Target, Immunity protein 35 of a polymorphic toxin system from Actinocorallia (possibly just one domain): MSRLEYLEDLGRELAGLGVGARVVSGEVPVLRVENPGPPVLDEVVGCEFGPGGALWFFWVGAGVLLAPVGEVGAARERVALVLAMAEGAES

Starting design, an 85-residue minibinder: MSRRERKIRRDIRKIEKFLENWEEARRMVERMIERNREERRRRGGGSEEQERRAEEDEEALKGDLEHMRKKKEAVERELERLRRQ

The binder lays two helices across the target. Helix 1 runs past the target's P38, L41 and the largely nonpolar stretch from L81 to A84. Helix 2 crosses the target's W56, W59, R78 and V82 and reaches V40 to E43. All structures and outcomes here are a prediction model's estimates, not laboratory measurements. Each candidate puts one mutation into the incumbent, the best binder so far, and is compared with it.

A25L, in helix 1, is predicted to be very harmful. Alanine rests against the target's A84, and leucine reaches L81 as well. However, the binder's K14 loses its hold on the target's P36, and its F18 leaves L83. The larger side chain may prop the helix away from the surface, so A25 stays.

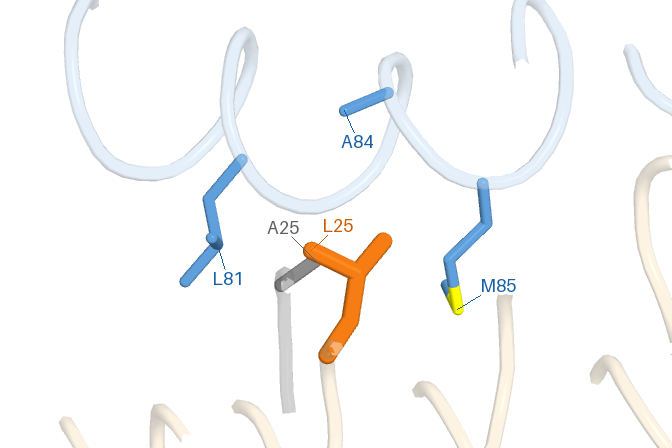
A25L near the target's L81, A84 and M85, with the old side chain gray, the new one orange and target residues blue. Throughout, dashed lines are the polar contacts of just the one model drawn; the text counts only contacts that most of the models share.

K14A, earlier in the same helix, ranks better and becomes the incumbent. Lysine lies along the target's P36 to P38 loop and hydrogen bonds to the P36 backbone, whereas alanine only grazes the area. Lost contacts don't explain a gain, though alanine favors helices and may spare the cost of confining a flexible, charged side chain.

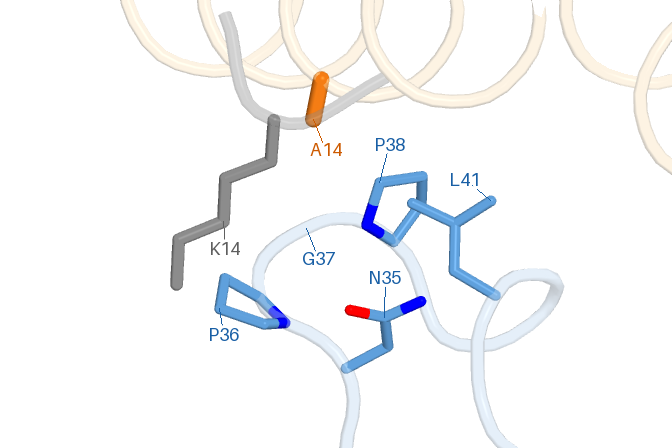
K14A beside the target's P36, G37, P38 and L41.

The calculation strongly disfavors W22Y, and it is dropped. Both rings in this helix 1 position hardly reach the target's A84, so direct contacts say little. Tryptophan may instead support the binder's own fold.

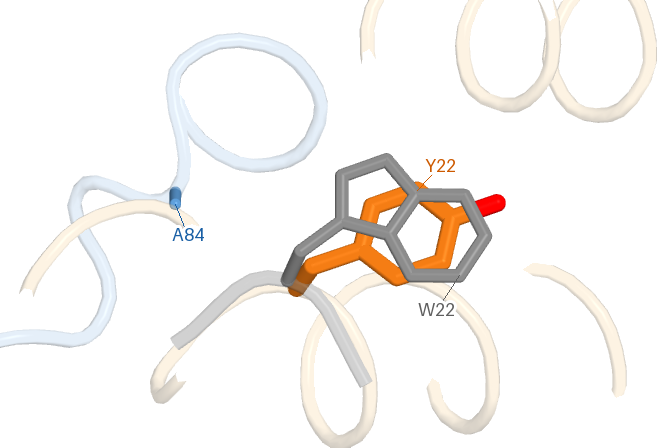
W22Y with the target's A84.

K70R, in helix 2, is predicted to be harmless but no help, leaving lysine in place. Neither side chain keeps a lasting contact with the target, and the positive charge is conserved.

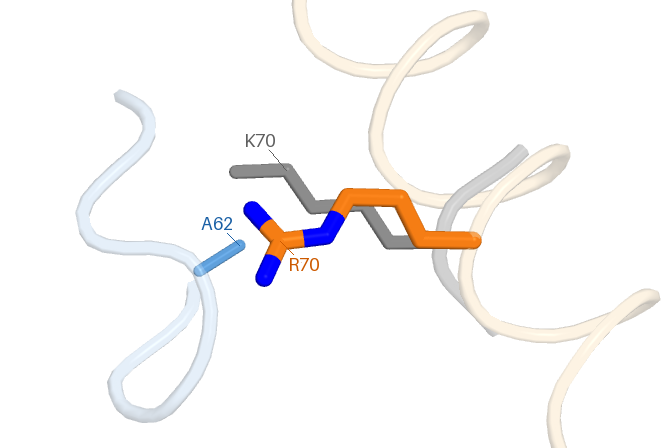
K70R with the target's A62.

A74R, a turn further along, comes out level with the incumbent and is not kept. Alanine and arginine both just brush the target's V40. The binder's nearby K71 trades backbone partners, from the target's V40 and D42 to L41, with no apparent net effect.

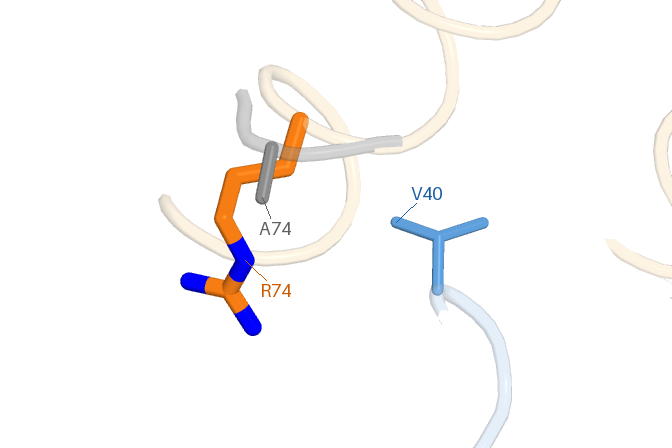
A74R next to the target's V40.

R53L, in helix 2, is predicted to stabilize the complex and is carried forward. Arginine forms a salt bridge with the target's E71, while leucine has no persistent partner. Meanwhile, the target's R78 switches its salt bridge from the binder's D64 to D57. Removing a positive charge near D57 may free it for that pairing, although this is an inference.

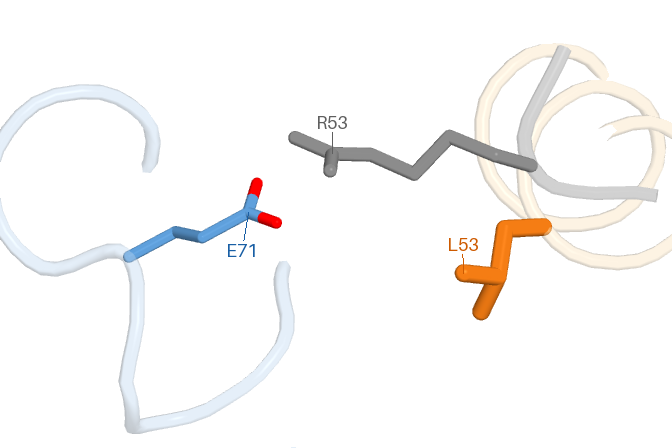
R53L with the target's E71.

With F18Y, in helix 1, the ranking is essentially unchanged, so phenylalanine remains. Either ring sits against the target's L41, L83 and A84. The ring seems to do the work on this nonpolar patch, and the added hydroxyl finds no hydrogen bond to the target.

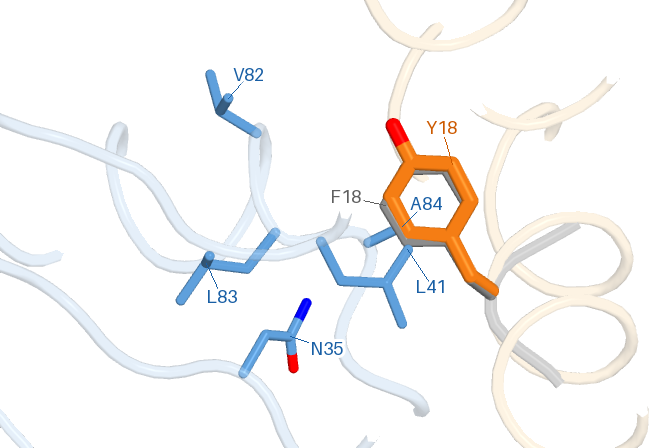
F18Y among the target's N35, L41, V82, L83 and A84.

D11Y, near the start of helix 1, makes no real difference to the prediction and is set aside. Aspartate touches the target's P38, and tyrosine extends to G37 too. Aromatic rings often pair well with proline, but covering more of this loop brings no evident reward.

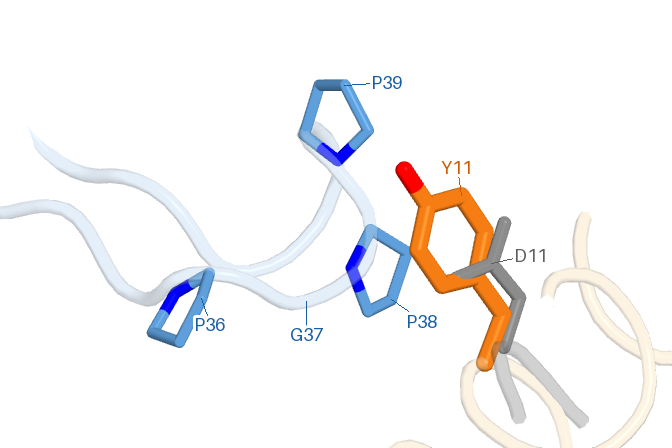
D11Y alongside the target's loop from P36 to P39.

L61F, in helix 2, comes out far behind in the prediction, so leucine is retained. Both side chains lie against the target's R78, and the binder's D64 even regains its salt bridge to that arginine. The contacts show no clear cause, but the rigid ring may fit the space less well.

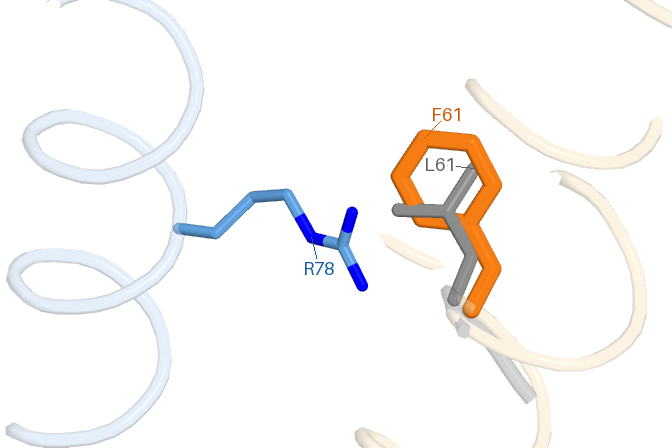
L61F against the target's R78.

D11E ranks about the same as the incumbent, which stands. Glutamate keeps aspartate's charge and its contact with the target's P38. Together with the tyrosine result, this suggests a tolerant position at the edge of the site.

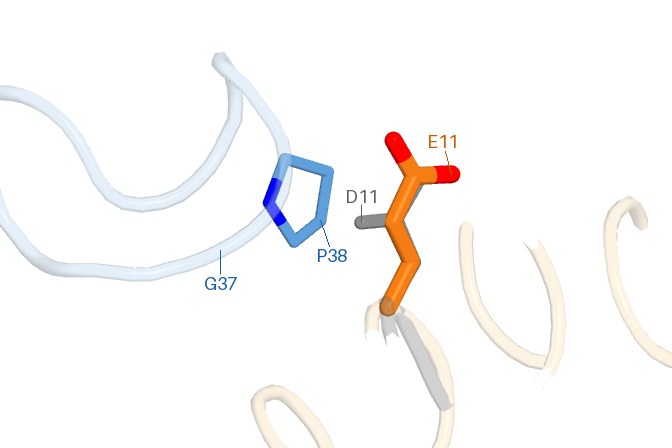
D11E near the target's G37 and P38.

D64Y, in helix 2, is predicted to destabilize the complex severely and is discarded. Aspartate hydrogen bonds to the target's W59. Tyrosine replaces that bond with packing against W59, R78, L81 and V82, plus hydrogen bonds to the backbone of R78 and V82. On helix 1, though, the binder's F18 loses the target's L83 and A84, and its V29 loses L81. The bulky ring appears to win local contacts by unseating the other helix.

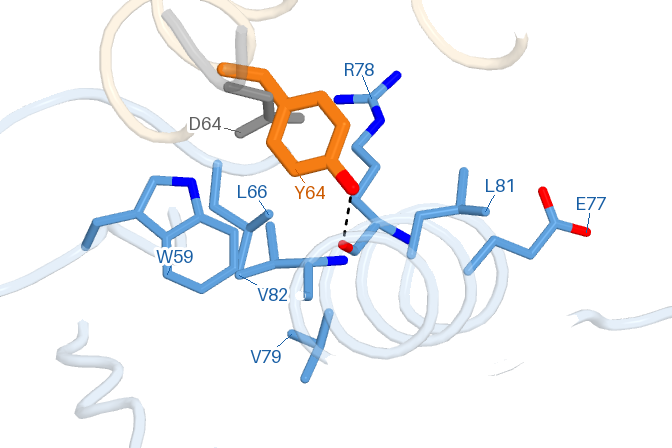
D64Y surrounded by the target's W59, R78, L81 and V82.

K71A, also in helix 2, ranks far worse and is not adopted. Lysine hydrogen bonds to the backbone of the target's V40 and D42 and forms a salt bridge with E43. Alanine can do none of this, and the model no longer places the binder with confidence. An amino group held between backbone carbonyls and a carboxylate probably acts as an anchor.

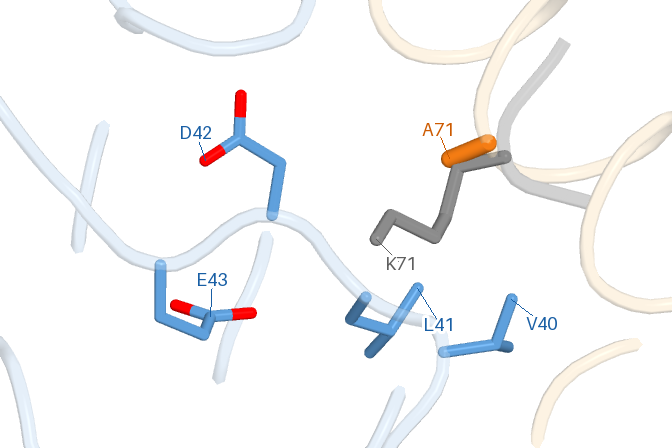
K71A facing the target's V40, L41, D42 and E43.

M68E, a turn earlier, is heavily disfavored by the calculation, so methionine stays. Methionine rests on the target's V82. Glutamate still touches V82 and adds M85, but it brings a negative charge close to the target's E43. The binder shifts, and its F18 and N21 lose their hold on A84. Repulsion and the cost of burying a charge are both plausible causes.

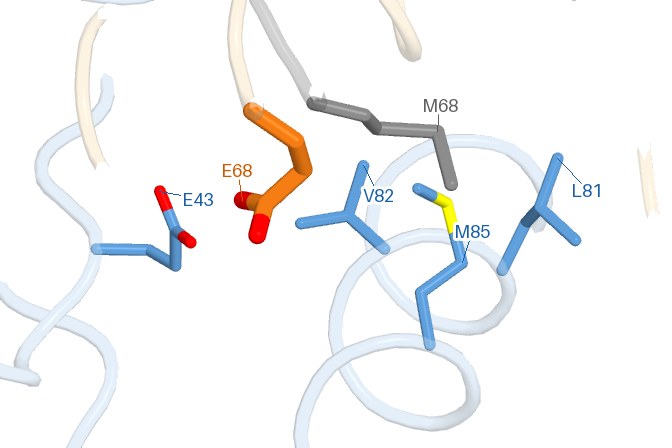
M68E with the target's E43, L81, V82 and M85.

L61E is predicted to be very harmful and is rejected. One might expect glutamate to pair with the target's R78, but it loses leucine's contact there and forms no stable replacement. Helix 1 also slips from the target's L83 and A84 toward M85. Since phenylalanine fares badly too, this position seems to need leucine's shape as well as its nonpolar character.

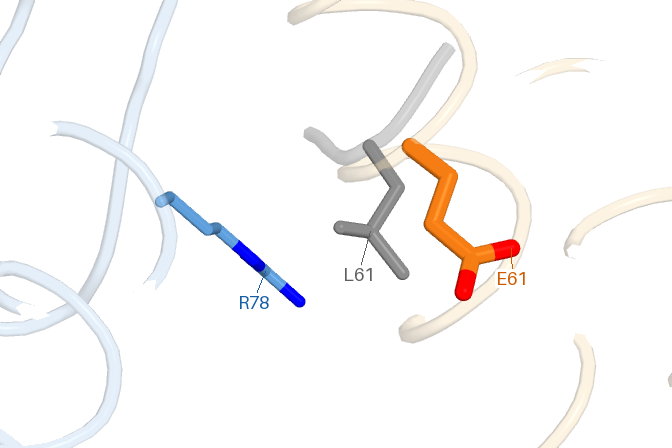
L61E beside the target's R78.

D64N comes out ahead in the prediction and becomes the incumbent. Asparagine keeps the hydrogen bond to the target's W59 and adds one to the backbone of L65. Its amide can donate a hydrogen bond, which a charged aspartate cannot, and it avoids tyrosine's bulk. The charge is probably expendable because the target's R78 already pairs with the binder's D57. The binder's K71 also gains a bond to the L41 backbone.

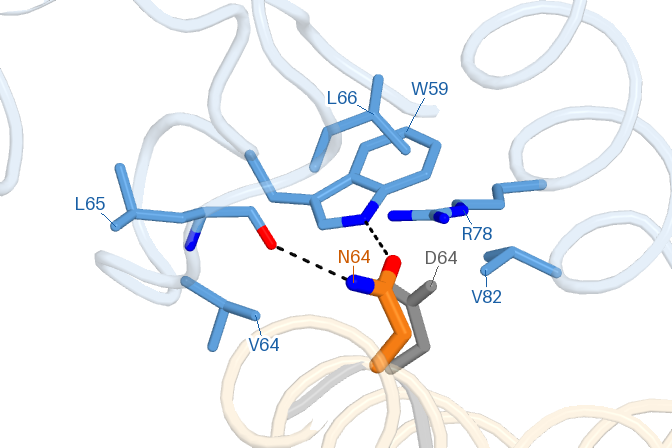
D64N among the target's W59, V64, L65, L66, R78 and V82.

N21E, in helix 1, leaves the prediction about where it is and is not carried forward. Glutamate still touches the target's A84 but lacks asparagine's hydrogen bond to its backbone. New contacts from the binder's E24 and M28 to the target's A86 and E90 may offset that loss.

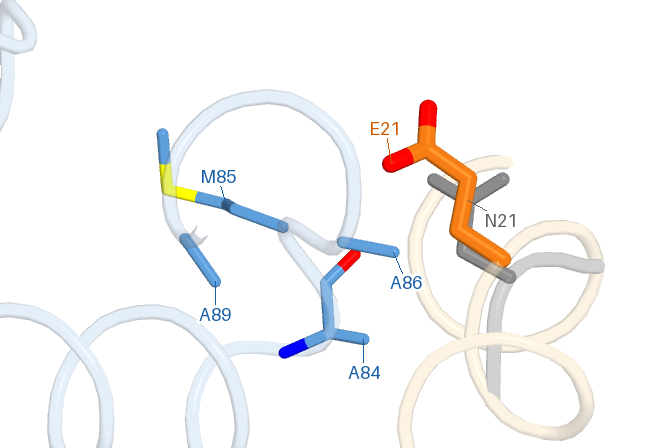
N21E near the target's A84, M85, A86 and A89.

The best design overall combines K14A, R53L and D64N. It ranks far better than the start, and its interface is predicted with confidence.

Final design: MSRRERKIRRDIRAIEKFLENWEEARRMVERMIERNREERRRRGGGSEEQERLAEEDEEALKGNLEHMRKKKEAVERELERLRRQ

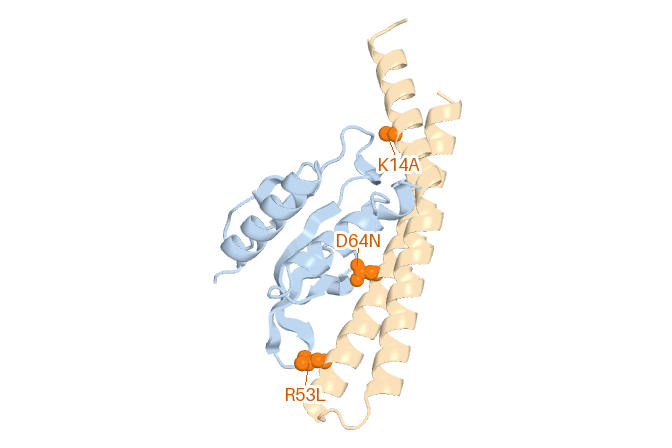
The final complex, with the target pale blue, the binder pale orange and the side chains that differ from the start as orange spheres.

For this target, the predictions favor a binder whose helix 2 supplies well-placed polar groups. That means lysine at 71 for the target's V40 to D42 backbone and E43, and a compact, neutral amide at 64 for W59 and the L65 backbone. Between and beside them, the model prefers methionine to glutamate at 68, over the target's V82, and leucine at 61 against R78, with the binder's D57 providing the countercharge. On helix 1, it favors an aromatic ring at 18 on the target's L41, L83 and A84, a small residue at 25, and tryptophan retained at 22.

The calculations argue against extra bulk at binder positions 25, 61 and 64, acidic side chains at 61 and 68, and trimming K71. Alanine at 14 and leucine at 53 are preferred to the original basic residues despite making less contact, while 11, 21, 70 and 74 tolerate the substitutions tried. Added contacts are not enough in these models, particularly when they come at the cost of F18's seat on the target.